Biochemist: The target is a DUF1187 domain-containing protein, possibly just one domain of it, and the binder is a nanobody.

Target: MGTMKMAKKYQITAEVKKGDQEWASVALNRDSPMTEESLAKSFATVKKGFGNSKIDVQVRNFECVKV

Starting nanobody: QVQLQESGGGLVQAGGSLRLSCAASERLSSLGAVGWFRQGPGKEREFAAAIEFREDILYYADSVKGRFTISRDNDKNTVYLQMNSLKPDDTAVYYCAATRKSDSGFDTRPESMDYWGQGTQVTVSS

This is the structural model for those sequences.
Amino acid sequence: MGTMKMAKKYQITAEVKKGDQEWASVALNRDSPMTEESLAKSFATVKKGFGNSKIDVQVRNFECVKV
Amino acid sequence: QVQLQESGGGLVQAGGSLRLSCAASERLSSLGAVGWFRQGPGKEREFAAAIEFREDILYYADSVKGRFTISRDNDKNTVYLQMNSLKPDDTAVYYCAATRKSDSGFDTRPESMDYWGQGTQVTVSS
Repeated sequence: MGTMKMAKKYQITAEVKKGDQEWASVALNRDSPMTEESLAKSFATVKKGFGNSKIDVQVRNFECVKV
Repeated sequence: QVQLQESGGGLVQAGGSLRLSCAASERLSSLGAVGWFRQGPGKEREFAAAIEFREDILYYADSVKGRFTISRDNDKNTVYLQMNSLKPDDTAVYYCAATRKSDSGFDTRPESMDYWGQGTQVTVSS
């Protein structure tokens, strides 16, 4: 039996609008499921001076599908 | 400086497919992201697709979603754009671009990119 790499178990897709940028479709594969809120937070934080500030992030058509 | 060299452009009939390649002069792991941008006749350069290497996050413009697929080969320092179901509106010069930034989220604006290739022409006939 040869060595096999495990395939990722979940495909996350969504549409994301970060600040004034255009909408973009994003896709990523993970071994664990992910929530819409967690995805939005991953794009939202910008470090600035004495603390973090947040970029406005919109998410739509979020899907997390076991593959 | 990172050098980017596109290849794979050409003339194709509507409904056809092409695969573009973007070869980088250094390892992809030294970059934050690589993206494809395109400029059609009389239009502004626009985002098409990108891959962010830290977490392999793929980005697609609405106009290409479901038809284009971005991928990479780390051993060849190359990013690919597989373009299926091509339409005449996909006619453009396609540019590969890269950034060293790896902070939160890829920035789809052309002015956010640090390095540019010279472009490859894709022409889709009806």

Where is the site?

Structural biologist: The nanobody's CDR2 and neighbouring framework run along a target strand, with backbone hydrogen bonds from binder Leu58 and Tyr60 to target Ala27 and Ser25. CDR3 reaches the target's Lys18 and its Gln21 loop. Numbering is sequential along each chain, with no antibody scheme. All structures and binding changes here are computed predictions, not observations.

Biochemist: The first trial swaps in S104Q and T108E, both in CDR3.

Structural biologist: Predicted binding diminishes sharply. Binder Thr108 originally hydrogen-bonds to target Gln21 through both backbone and side chain, while Ser104 only grazes the target. The variant cannot be placed reliably, so its contacts are unknown.

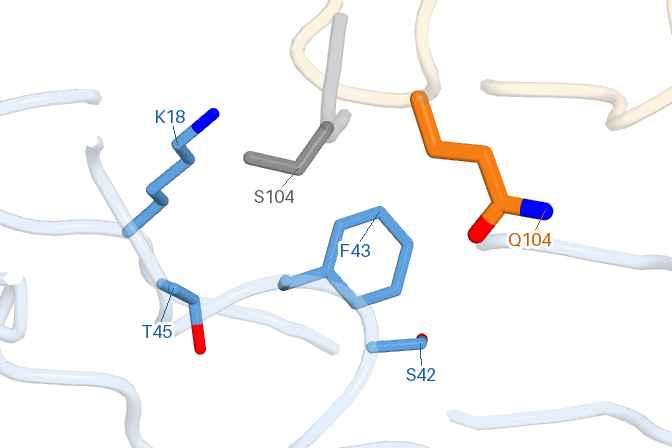
S104Q, laid onto the earlier pose, near target Lys18, Ser42, Phe43 and Thr45, with the old side chain gray, the new one orange and target residues blue. The close-ups each come from a single predicted structure, whose polar contacts are dashed; only those that persist from model to model count as bonds in the text.

Biochemist: What about L58P in CDR2 with F106D in CDR3?

Structural biologist: That pair is predicted to diminish binding greatly, and the pose is uncertain. Proline lacks an amide hydrogen, so it may spoil binder Leu58's backbone pairing with target Ala27. Binder Phe106 only brushes target Gln21 to begin with.

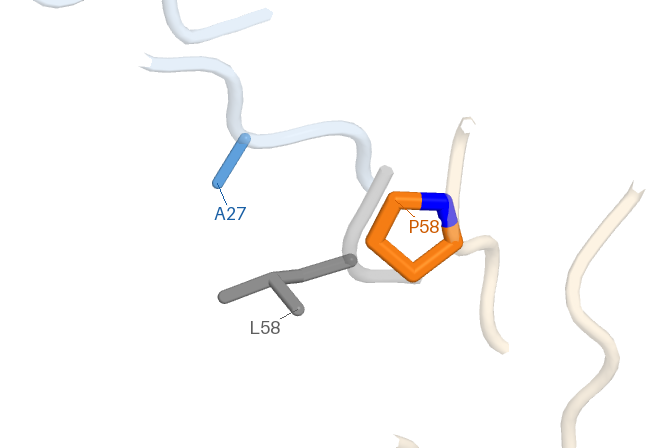
L58P beside target Ala27.

Biochemist: Next come G105F and T108S.

Structural biologist: They diminish predicted binding. Binder Ser108 keeps both bonds to target Gln21. Phe105 rests against target Phe43, but loses the glycine's backbone bond to target Lys18, possibly a poor trade in this setting.

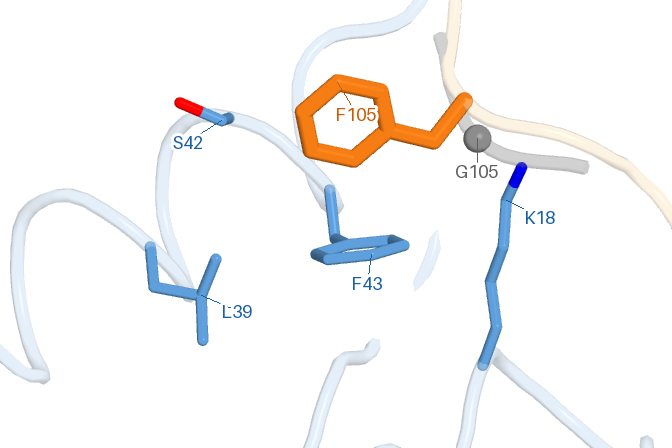
G105F among target Lys18, Leu39, Ser42 and Phe43.

Biochemist: And L58K with R109S, in CDR3?

Structural biologist: Binding is predicted to diminish, with no dependable pose. Binder Arg109 has little contact to lose, whereas Leu58 lies against target Ala27, whose methyl group may suit leucine better than a charged chain.

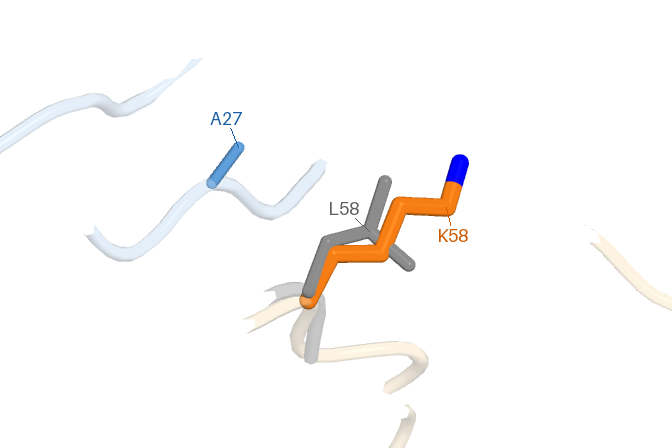
L58K next to target Ala27.

Biochemist: Suppose two CDR2 neighbours change, I57F and L58T?

Structural biologist: The model has binding greatly diminished and cannot settle on a pose. Binder Ile57 and Leu58 normally cover target Leu28 and Ala27. A bulkier ring and a shorter, polar side chain may fit that nonpolar stretch poorly.

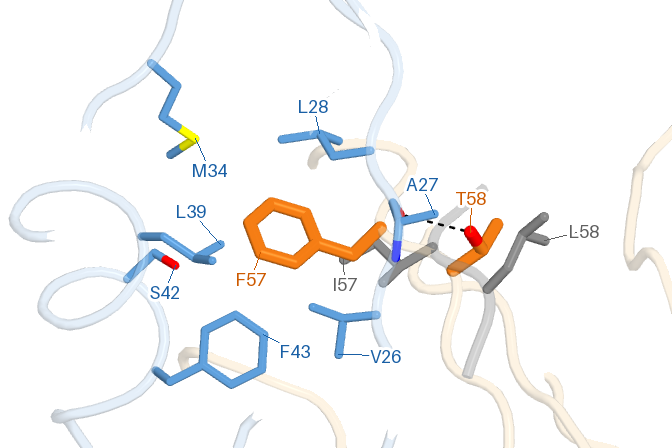
I57F and L58T near target Val26, Ala27, Leu28 and Phe43.

Biochemist: How do L58M, D107L and T108N fare?

Structural biologist: They are expected to diminish binding, and the pose is again doubtful. Methionine stays nonpolar, but leucine cannot supply the side-chain hydrogen bond from binder Asp107 to target Gln21, and Thr108, which also bonds there, changes too. No single swap can be blamed.

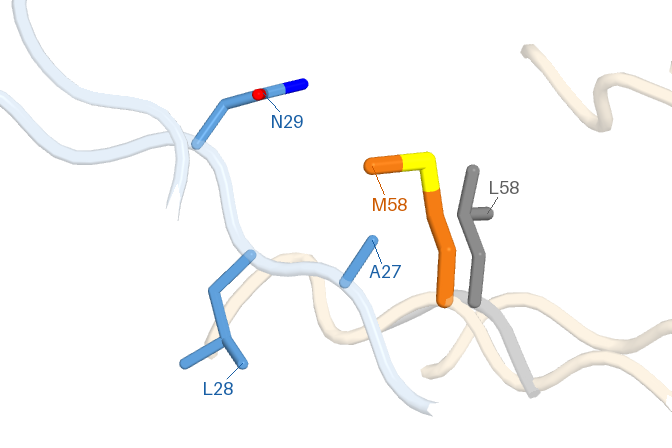
L58M by target Ala27, Leu28 and Asn29.

Biochemist: Then F106M with D107G?

Structural biologist: Predicted binding is heavily diminished, without a trustworthy pose. Glycine removes the binder carboxylate that bonds to target Gln21 and may loosen CDR3. Losing the Phe106 ring could also affect the loop's shape.

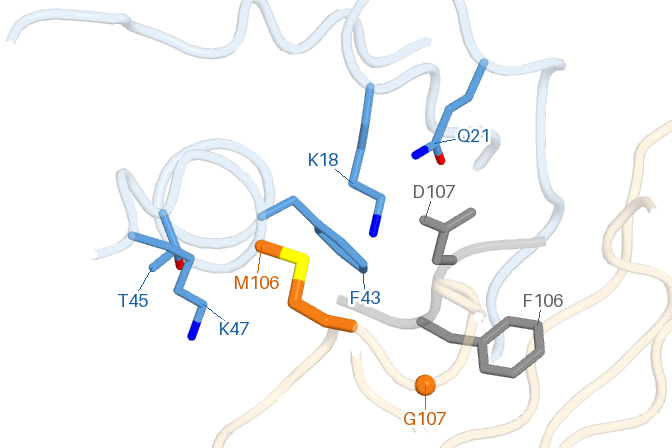
F106M and D107G near target Lys18, Gln21 and Phe43.

Biochemist: What happens with S104A and G105D?

Structural biologist: Predicted binding is about unchanged, so the starting nanobody remains the working design. Binder Ala104 takes over the backbone bond to target Lys18 and leans on target Thr45 and Val46, while Asp105 only skims the surface. The gains and losses seem to cancel.

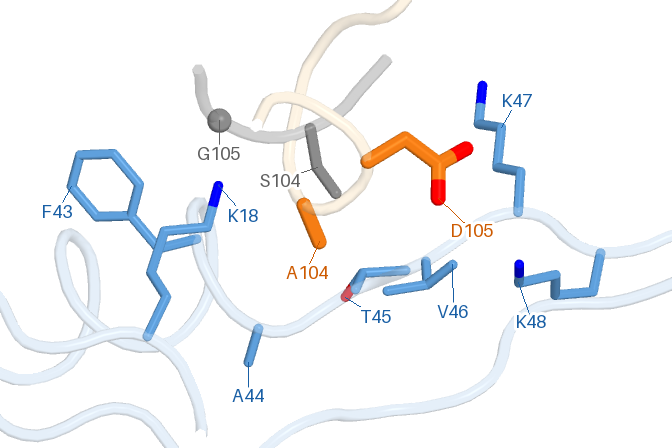
S104A and G105D near target Lys18, Thr45, Val46 and Lys47.

Biochemist: Now R54G, in CDR2, with S104D.

Structural biologist: This trial is predicted to boost binding, and both swaps enter the working design. Binder position 54 has no lasting target contact before or after, and Asp104 makes only light ones. Binder Gly105 loses its bond to target Lys18, but binder Glu55 gains a salt bridge to target Arg30. Removing the adjacent arginine may free that glutamate, though neither swap is tested alone.

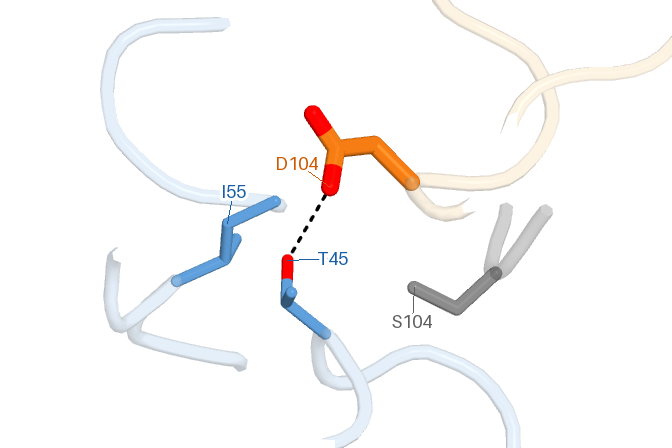
S104D near target Thr45 and Ile55, with the old binder laid onto the new pose.

Biochemist: From there, E55I and T108E?

Structural biologist: The prediction is diminished binding. Binder Ile55 meets target Leu28 but gives up the Arg30 salt bridge, and Glu108 loses hold of target Gln21. The pose shifts, pulling binder Tyr59 off target Phe43. New contacts elsewhere apparently fail to compensate.

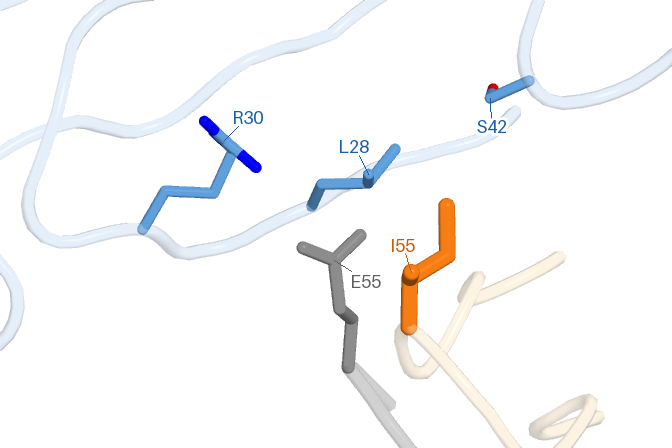
E55I with target Leu28, Arg30 and Ser42.

Biochemist: What do I57T and Y59K do in CDR2?

Structural biologist: They greatly diminish predicted binding and leave the pose unresolved. Binder Ile57 and Tyr59 cover target Leu28, Val26 and Phe43, a hydrophobic patch that probably suits threonine and lysine poorly.

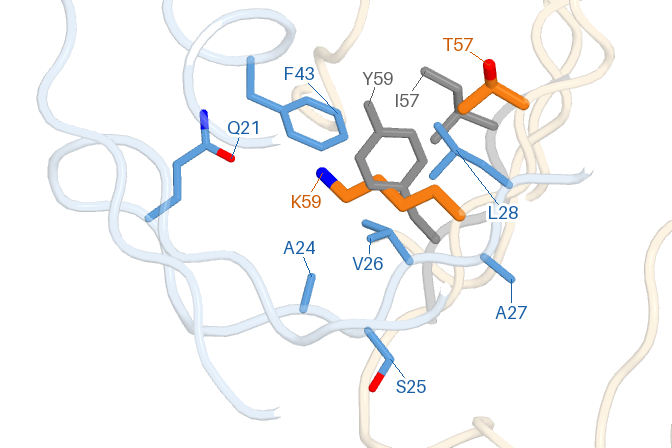
Y59K and I57T near target Val26, Leu28 and Phe43.

Biochemist: And Y59F with D104T?

Structural biologist: Binding is predicted to stay about level, and neither swap is kept. Binder Phe59 still contacts target Val26 and Phe43, suggesting that the ring matters more than the hydroxyl. The backbone bonding to target Lys18 moves from binder Phe106 to Thr104 and Gly105.

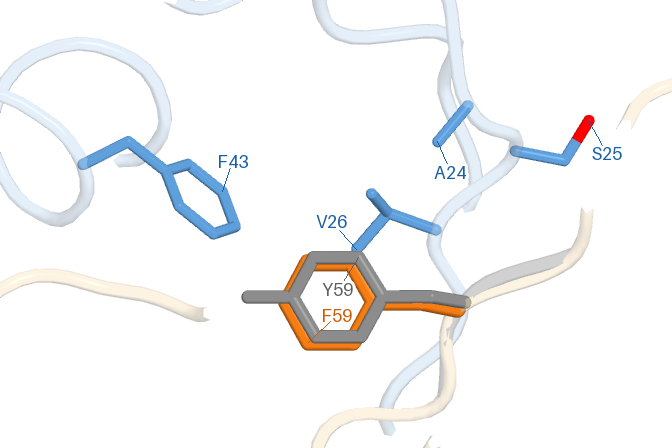
Y59F beside target Val26 and Phe43.

Biochemist: How about E55Q and I57F?

Structural biologist: Together they are predicted to diminish binding severely. Uncharged binder Gln55 loses the salt bridge to target Arg30. Phe57 reaches target Leu39 and Phe43 as well as Leu28, but the pose shifts, so the extra contact may come at the cost of fit.

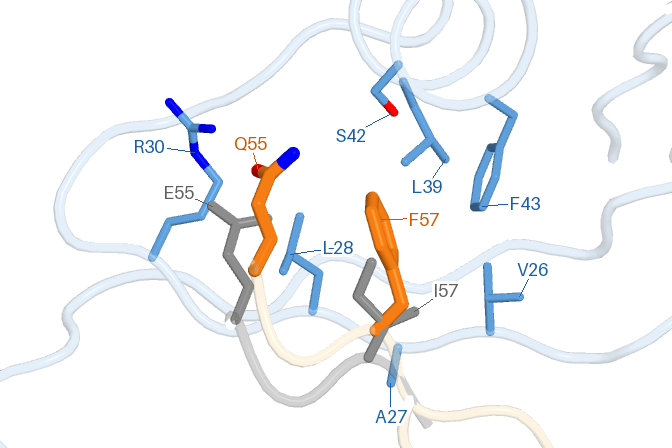
I57F and E55Q near target Leu28, Arg30, Leu39 and Phe43.

Biochemist: Back in CDR3, G105Y and T108I?

Structural biologist: These boost predicted binding and join the working design. Binder Tyr105 lies against target Ile55. Ile108 keeps the backbone bond to target Gln21 and replaces the side-chain bond with close packing, so the threonine hydroxyl looks dispensable. Binder Tyr59 also gains a hydrogen bond to target Lys18, Asp103 pairs backbones with target Lys47, and Arg109 settles against Gln21. The credit belongs to the pair.

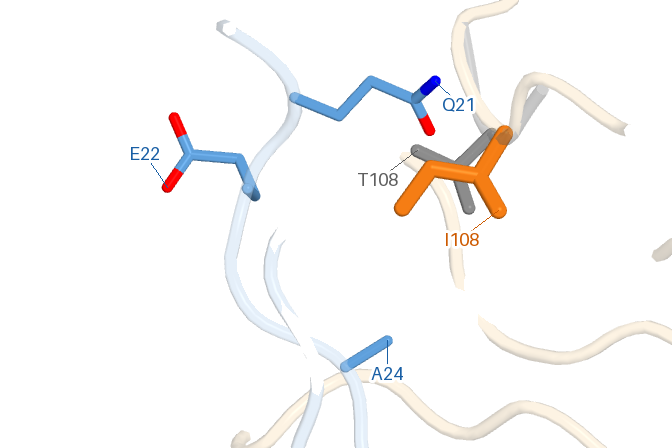
T108I by target Gln21, Glu22 and Ala24.

Biochemist: What of S102N and D107Y, in the same loop?

Structural biologist: Modelled binding diminishes steeply. Binder Asn102 loses a faint contact with target Lys47. Tyr107 still touches target Gln21, but binder Ile57, Asp103 and Arg109 lose their contacts with target Leu28, Lys47 and Gln21 respectively. The larger ring may unsettle the loop and, through it, the wider interface.

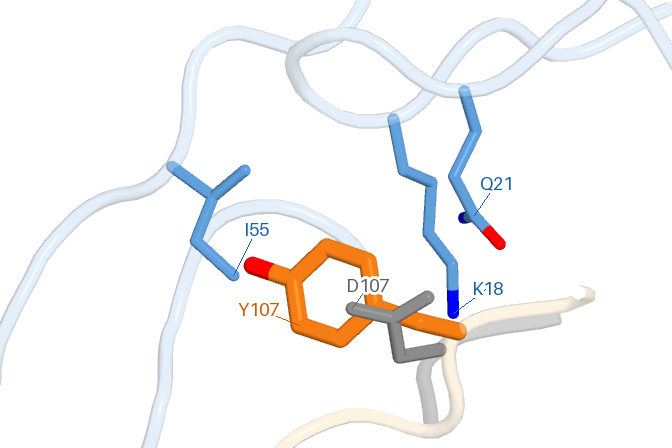
D107Y near target Lys18, Gln21 and Ile55.

Biochemist: And D103G, Y105R and E111R, all in CDR3?

Structural biologist: The trio is predicted to boost binding and is carried forward. Binder Arg105 bonds through its backbone to target Lys18 and lies along target Ser42 and Phe43, probably using its long aliphatic stem. Gly103 gives up the pairing with target Lys47, but binder Asp104 now bonds to that backbone, and Ile108 reaches target Glu22. Binder Tyr59 and Phe106 lose their Lys18 bonds, and Ile57 loses contact with target Phe43. Position 111 stays out of steady contact, so the contacts reveal no role for it.

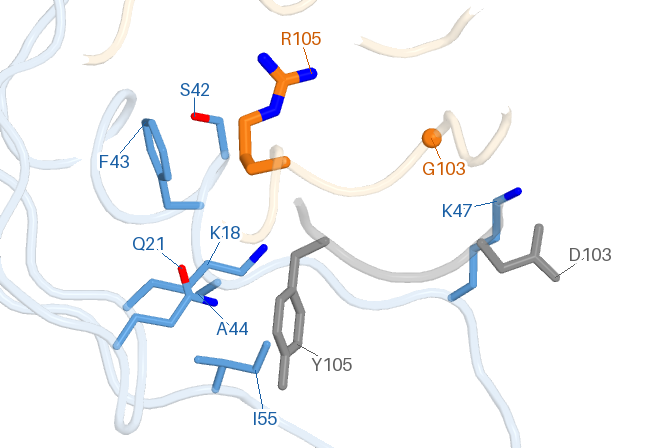
Y105R and D103G near target Lys18, Ser42, Phe43 and Lys47.

Biochemist: Which design comes out best overall?

Structural biologist: That last one, which differs from the start by R54G, D103G, S104D, G105R, T108I and E111R. It is predicted to boost binding greatly over the starting nanobody, and its interface is modelled with confidence.

Final nanobody: QVQLQESGGGLVQAGGSLRLSCAASERLSSLGAVGWFRQGPGKEREFAAAIEFGEDILYYADSVKGRFTISRDNDKNTVYLQMNSLKPDDTAVYYCAATRKSGDRFDIRPRSMDYWGQGTQVTVSS

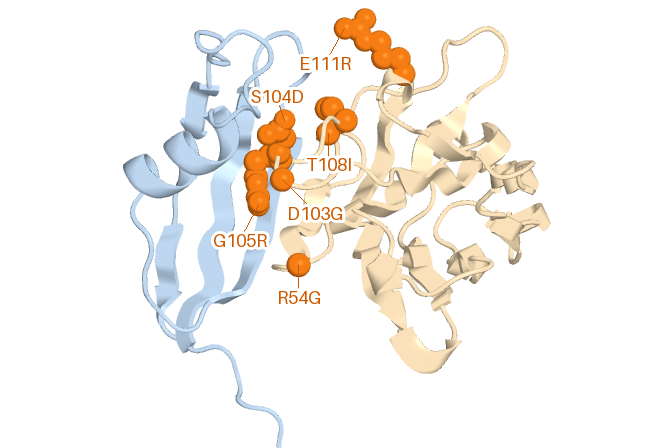
The final complex, with the target pale blue, the binder pale orange and the side chains that differ from the start as orange spheres.

Biochemist: So what does this target want from a binder?

Structural biologist: The predictions favor backbone pairing from binder positions 58 and 60 to target Ala27 and Ser25, with Ile57, Leu58 and an aromatic ring at 59 along the nonpolar stretch from target Val26 to Leu28 and nearby Phe43. Salt bridges flank this core, from binder Glu55 to target Arg30 and binder Lys65 to target Glu15.

In CDR3, they favor binder Asp107 and a branched, nonpolar Ile108 at target Gln21, plus a backbone bond to target Lys18. Positions 104 and 105 are more adaptable, with Asp104 at target Lys47 and Arg105 along the Phe43 helix in the best combination.

They disfavor replacing binder Ile57, Leu58 or Asp107, removing the charge at 55, or putting lysine at 59 or glutamate at 108. Every swap comes with at least one other, so these preferences are inferred from combinations.